# Shaping a minibinder against a Pseudomonas winged helix-turn-helix domain

The site on this Pseudomonas winged helix-turn-helix domain-containing protein posed a mixed chemical problem. An exposed phenylalanine and a leucine lay near a pair of arginines, with polar side chains around the rim, so a binder had to accommodate both greasy and charged surface. The starting point was a 94-residue minibinder.

Target sequence: MDSTNQNINTCSTQSASIRSWLEAGKTITAGEALKQFSCFRLAARINDLRAEGMQISSRQIAVTNAQGKKVRVAEYELAKKVSA

Starting binder: SELSEEEKKILMEFLKENPEFQEKMFGAKGMYRKISDENAEELLSFSSREERMKHAKEMAKEVLEAFGLELDKRLIRALAKIIVKVVKEKMADS

Predicted structure:
Amino acid sequence: MDSTNQNINTCSTQSASIRSWLEAGKTITAGEALKQFSCFRLAARINDLRAEGMQISSRQIAVTNAQGKKVRVAEYELAKKVSA
Amino acid sequence: SELSEEEKKILMEFLKENPEFQEKMFGAKGMYRKISDENAEELLSFSSREERMKHAKEMAKEVLEAFGLELDKRLIRALAKIIVKVVKEKMADS
Repeated sequence: MDSTNQNINTCSTQSASIRSWLEAGKTITAGEALKQFSCFRLAARINDLRAEGMQISSRQIAVTNAQGKKVRVAEYELAKKVSA
Repeated sequence: SELSEEEKKILMEFLKENPEFQEKMFGAKGMYRKISDENAEELLSFSSREERMKHAKEMAKEVLEAFGLELDKRLIRALAKIIVKVVKEKMADS
């Protein structure tokens, strides 16, 4: 048997998808995470990725919603190394 | 776990005013039906009802932000209760 303890809990589809998205040079917001990956907790996944060593920066951006209202949302992106 | 009469009224008025939100979240292919196992397991891992509601409110806030909608405390609480209900039903079917 096959009751051997297997470590299957290391695979996170949402975290892996968001990692690839950021590594491709794209930014992401809660709306994009929900639409692209059905992710309801983007901030939590960003925290997990940071704990894994990803250098992710964040900022607030203004977006105009469908009703014409400006709202502020968090936008995340992979931080680039800076050569000085 | 159940919405108060006030919460039901606020939710109904909100959905009437925001038909795109209603369809995309609660329609036949609505996103509340597609909450991932990862998010569901995380939410149910909290030891107390109060902790679960706190995190469900965070999920509700991100959903409202995704649609560019205003954050109303009573609406957030109503949506959070729905999220917990959906997650419990999803995990009970497994």

All structures here were generated by a model, and their effects on binding were computed rather than measured. Each variant was made from the running best and compared with it. Substitutions always refer to the binder.

## The glutamates of helices 3 and 4

The first variant combined E38T and E62L. E38, in helix 3, had hydrogen-bonded to target S12, while E62, in helix 4, had lain against target R41 and L42 and hydrogen-bonded to the backbone there. Predicted affinity was far lower, and no reliable pose emerged. Losing either carboxylate could have been responsible.

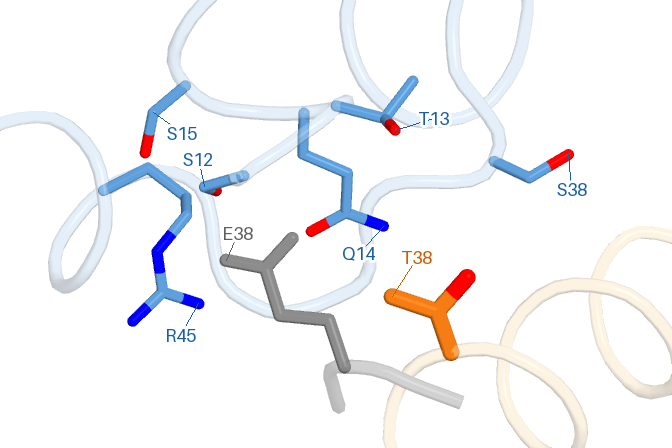
E38T overlaid on the earlier pose near target S12, Q14 and R45, with the old side chain gray, the new one orange and target residues blue. Only one of the repeated predictions is pictured each time, with dashes for its possible hydrogen bonds; the description keeps to bonds found in a majority of the models.

E42R reversed a charge in helix 3 that had formed salt bridges with target R41 and R45. The modelled interface deteriorated sharply, leaving the binder's placement uncertain. An arginine facing these arginines probably turned attraction into repulsion.

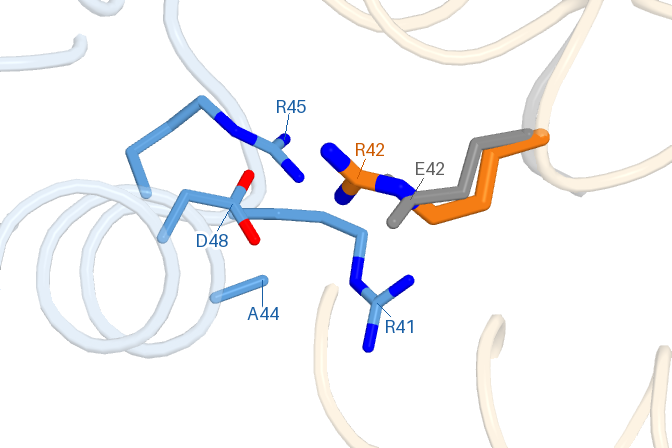
E42R overlaid on the earlier pose near target R41 and R45.

E62V, on its own, changed the glutamate that reached the backbone of target L42 and A43. Predicted affinity fell, and the pose was unreliable. Valine, like leucine, has no side-chain hydrogen-bond acceptor, which suggested that this spot needed a polar group.

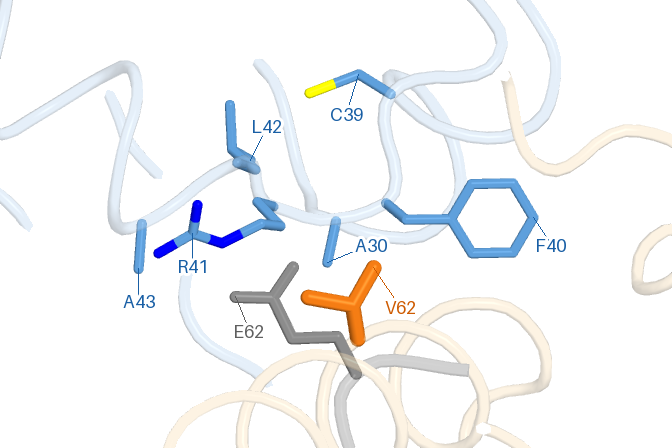
E62V beside target R41, L42 and A43.

## The central loop and helix 4

I35Q replaced a loop isoleucine that rested on target F40. The modelled interface deteriorated, with no dependable pose. A polar amide was presumably a poorer cover for the aromatic ring.

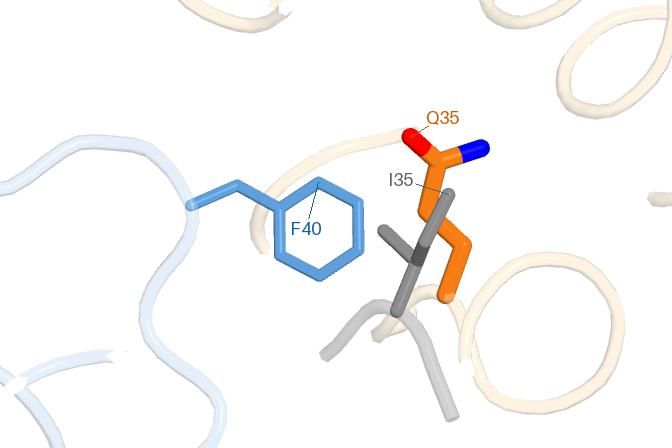
I35Q beside target F40.

In helix 4, E65Y altered a residue that only grazed target V73. Predicted affinity was lower and the docking uncertain. So faint an original contact did little to explain the loss.

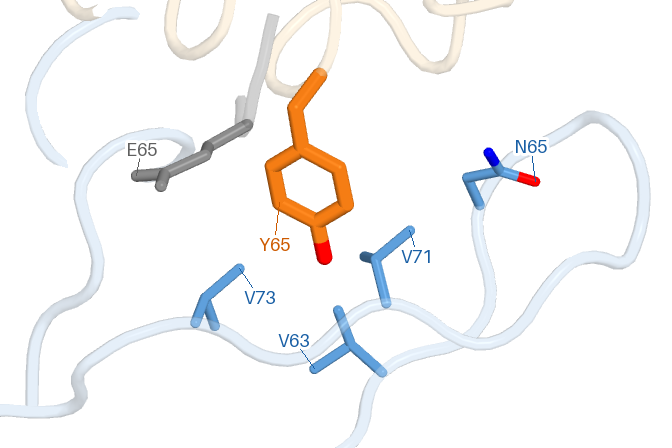
E65Y near target V63, N65, V71 and V73.

Its neighbour A66 lightly brushed target A30, G31 and L34. With A66V, the modelled interface deteriorated and no convincing pose remained. Valine may have crowded the target's helix, and its branched shape also suits a helix less well than alanine does.

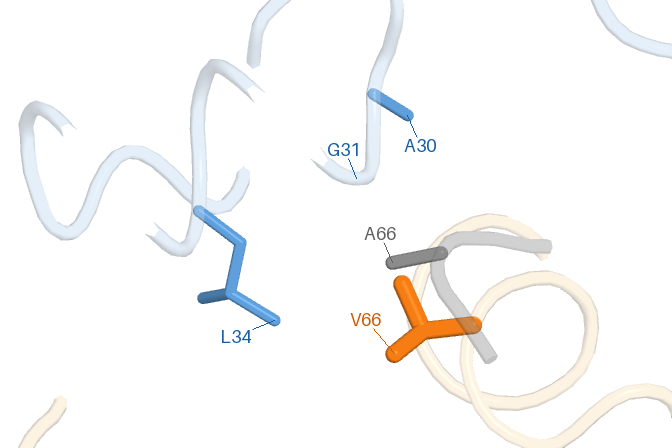
A66V facing target A30, G31 and L34.

S36P changed a loop serine that hydrogen-bonded to target Q14. Predicted affinity rose, and this variant became the running best. Proline settled against target S38 and F40, while binder N39 lost its hydrogen bond to the F40 backbone. Nonpolar contact and a stiffer loop plausibly outweighed the lost polar interactions.

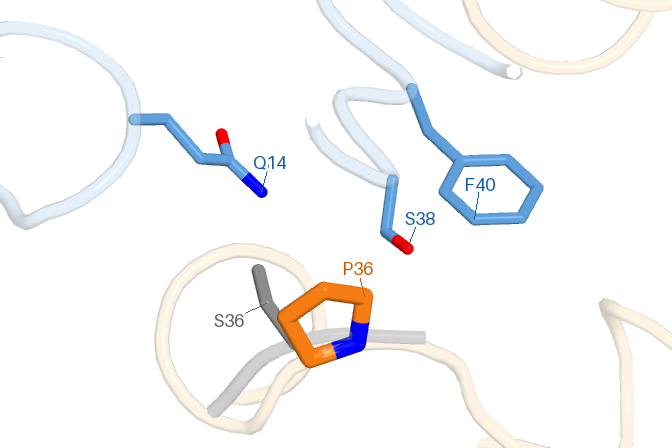
S36P near target Q14, S38 and F40.

The next variant paired I35P with H55L. I35 had covered target F40, and H55, in helix 4, had leaned on and hydrogen-bonded to target R41. The modelled interface deteriorated, and the pose was in doubt. Adjacent prolines might have distorted the loop, or the histidine's hydrogen bond might have been missed.

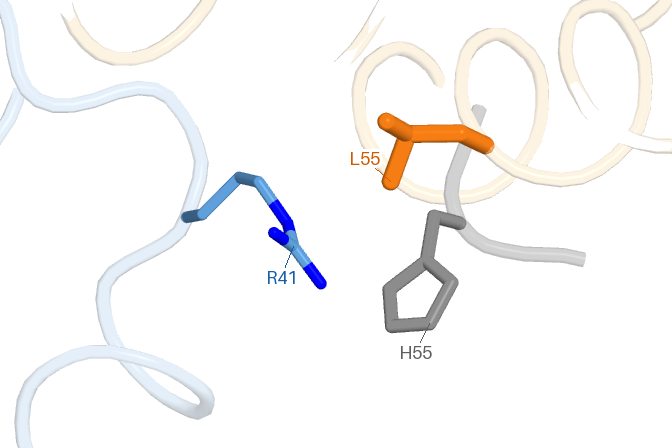
H55L beside target R41.

M59F and A66Y put aromatic rings into helix 4, where M59 had touched target F40 and R41 and A66 now met target L34. Predicted affinity dropped steeply, without a trustworthy pose. Crowding at position 66 would agree with the valine result, although M59F could have contributed.

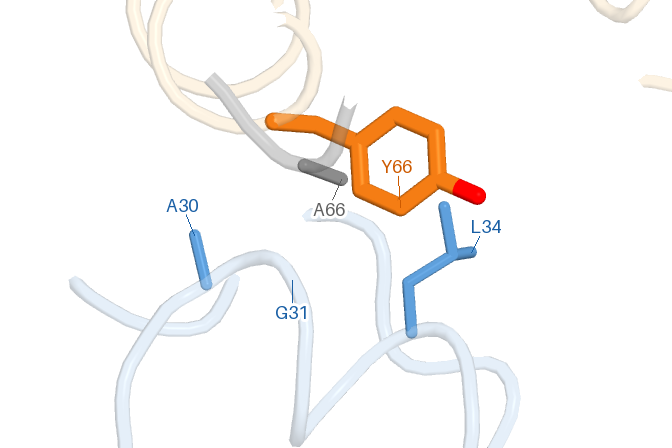
A66Y facing target A30, G31 and L34.

I35L, N39S, M59W and E65F came together. On the target, I35 had contacted F40, N39 had hydrogen-bonded to Q14, M59 had met F40 and R41, and E65 had skimmed A30 and V73. The modelled interface deteriorated severely, and the binder could not be placed with confidence. The added bulk was a possible cause, but no substitution could be singled out.

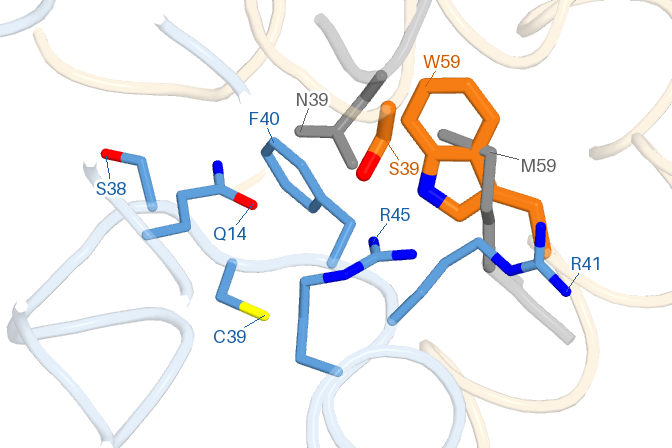
N39S and M59W around target Q14, F40, R41 and R45.

M31Q changed a loop methionine spanning target L34, S38 and F40. Predicted affinity was essentially unchanged, and the running best stayed. Glutamine made no lasting contact, but binder K24 reached target L34 and binder E62 formed a salt bridge with target R41, perhaps compensating.

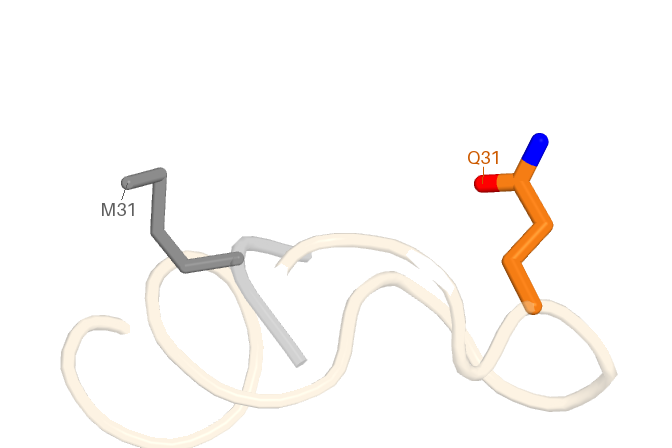
M31Q with the old binder overlaid on the new pose and no target residue close enough to draw.

## The polar rim

E38K reversed the charge of a glutamate that lay against target S12 and Q14 and hydrogen-bonded to S12 and the T13 backbone. Predicted affinity was much lower, with no credible pose. Lysine, like threonine earlier, removed a negative charge not far from target R45, so the carboxylate seemed to matter.

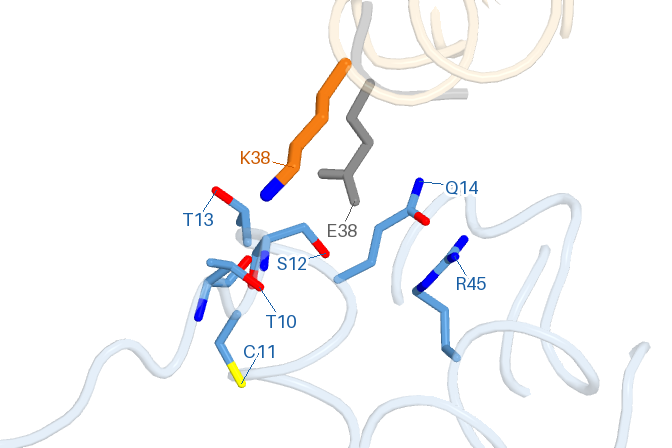
E38K overlaid on the earlier pose near target S12, T13, Q14 and R45.

In the loop after helix 4, G68A added a methyl group to a residue whose backbone hydrogen-bonded to target N65. The modelled interface improved, giving a new running best. Alanine kept that bond and also nestled against N65. Elsewhere, binder N18 bonded to target Q67, binder E65 engaged target A30 and the A74 backbone, and binder E38 let go of target S12. The methyl probably filled a small gap while restraining the loop.

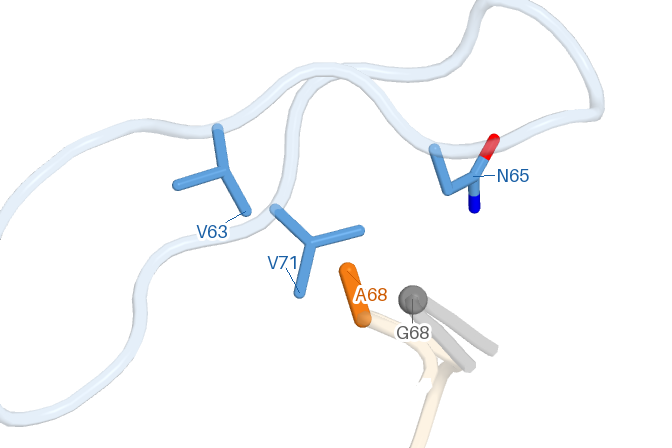
G68A near target V63, N65 and V71.

## Around the target's phenylalanine and arginines

M25Y, in helix 2, and V63F, in helix 4, enlarged residues that both touched target F40. Predicted affinity declined. F63 still met the ring, but Y25 left it and only grazed target L34. Binder F67 also reached L34, while binder E38 lost a bond to the target's Q14 backbone. Together, the new rings may have overfilled the space around F40.

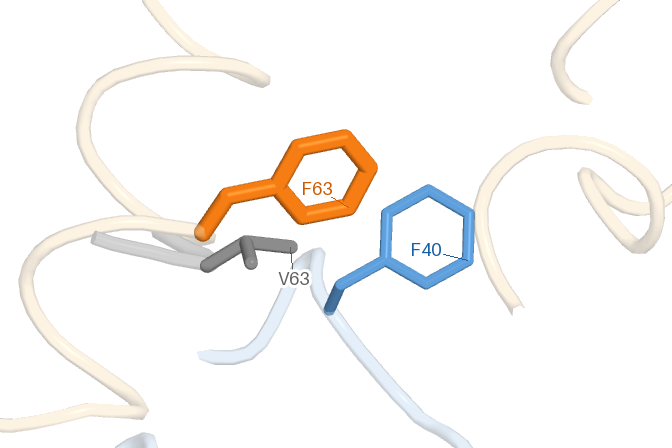
V63F beside target F40.

Another variant combined M12R, Y32F, I35M and N39D. M12, in helix 1, had no persistent target contact, Y32 and I35 lay on target F40, and N39 touched F40 and hydrogen-bonded to target Q14. Predicted affinity was higher, and all four substitutions entered the running best. R12 stayed clear of the target, F32 and M35 still covered F40, and D39 kept the Q14 bond while adding a salt bridge to target R45. Binder E38 regained target S12 but lost the Q14 backbone. The new charge pair was a plausible contributor, though its effect was not isolated.

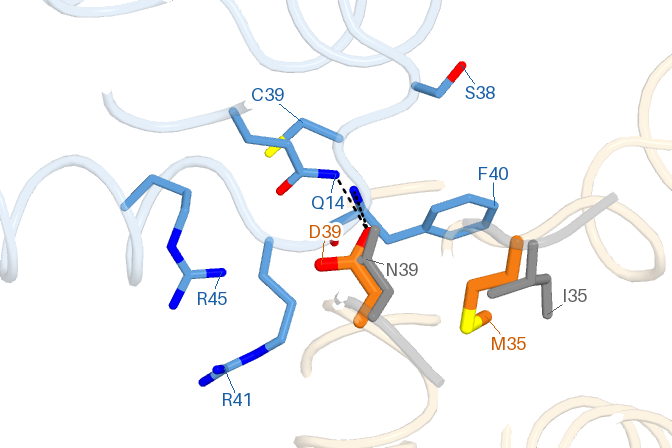
N39D and I35M around target Q14, F40, R41 and R45.

E58H and E70T removed a helix 4 salt bridge to target R41 and a loop glutamate that just brushed target V71. The modelled interface was about as good as before, and neither substitution was kept. H58 rested against R41, and T70 remained marginal. Other nearby acidic residues may have made that bridge dispensable.

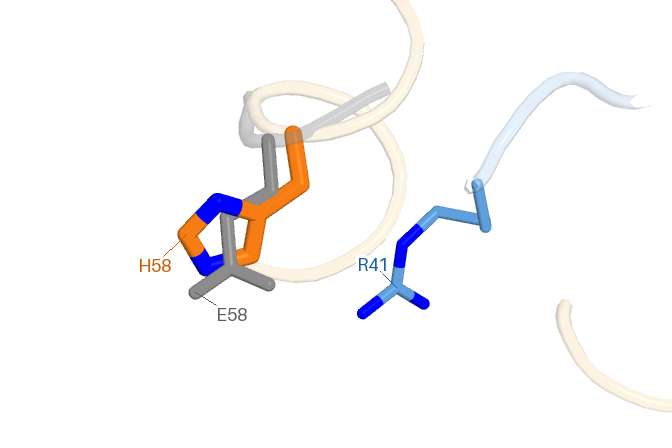
E58H beside target R41.

A66P replaced the helix 4 alanine, by now seated on target A30 and L34. Predicted affinity went down. Proline kept both contacts, and binder D39 and E62 gained salt bridges to target R41. However, binder M31 left target L34 and S38, and binder F32 left target F40. Proline probably disturbed the helix and shifted the nonpolar packing, a cost the new charge pairs did not repay.

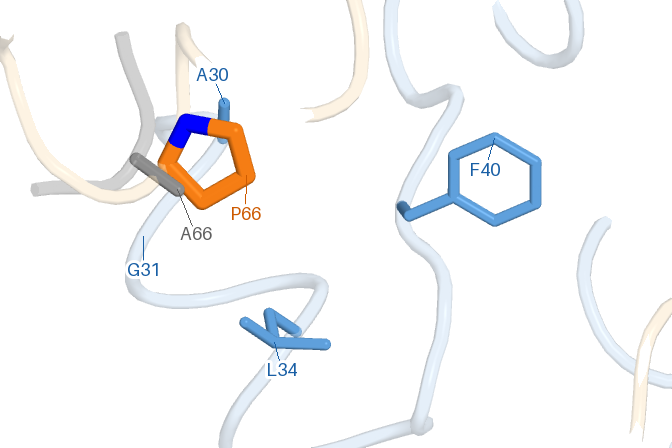
A66P near target A30, G31, L34 and F40.

K34N and V63A changed a loop lysine without stable target contact and the valine against target F40. The modelled interface improved, and the pair joined the running best. N34 stayed off the target, and A63 still touched F40. Binder P36 moved from target S38 and F40 toward T10 and C11, while binder E38 traded its bond with target S12 for contact with C11. A smaller residue at 63 may have let the binder reseat, consistent with the phenylalanine variant, but K34N could share the credit.

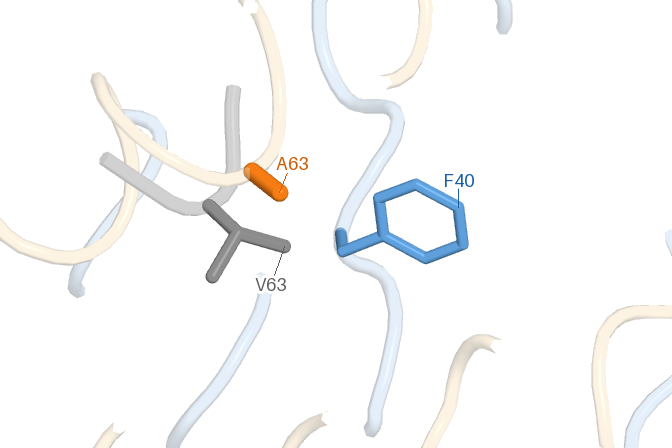
V63A beside target F40.

F32Y, P36N, A68L and L69Y all fell in loops. On the target, F32 had covered F40, P36 had rested on N9, T10 and C11, A68 had gripped N65, and L69 had skimmed N65, Q67 and V71. Predicted affinity was far lower, and no reliable pose was found. Losing the proline's rigidity or crowding target N65 might have contributed, but the effects were inseparable.

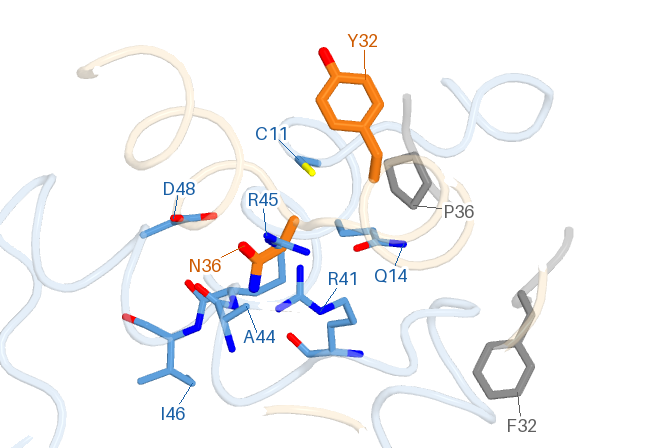
P36N and F32Y overlaid on the earlier pose, with target residues including C11, Q14, R41 and R45.

## The whole interface

The best design overall carried M12R, Y32F, K34N, I35M, S36P, N39D, V63A and G68A. Its predicted affinity was far higher than that of the starting design, and its interface was modelled with confidence.

Final binder: SELSEEEKKILREFLKENPEFQEKMFGAKGMFRNMPDEDAEELLSFSSREERMKHAKEMAKEALEAFALELDKRLIRALAKIIVKVVKEKMADS

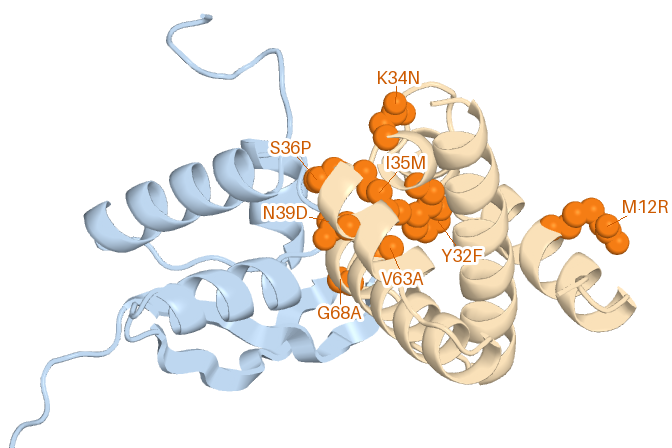
The final complex, with the target pale blue, the binder pale orange and side chains that differ from the start as orange spheres.

The predictions favored a nonpolar cradle for target F40, built from binder M25, F32, M35 and A63, with M31 more replaceable. They also favored acidic residues on the side facing target R41 and R45, at binder positions 38, 42 and 62 and probably 39, whereas E58 appeared optional. Compact residues suited the edges: proline at 36, alanine at 66 against target A30 and L34, and alanine at 68 against target N65.

The predictions argued against positive charge at 38 or 42, a nonpolar residue at 62, glutamine at 35, and anything tried in place of alanine at 66. Every variant that put a new aromatic ring into helix 4 also had lower predicted affinity, although only E65Y was tested alone.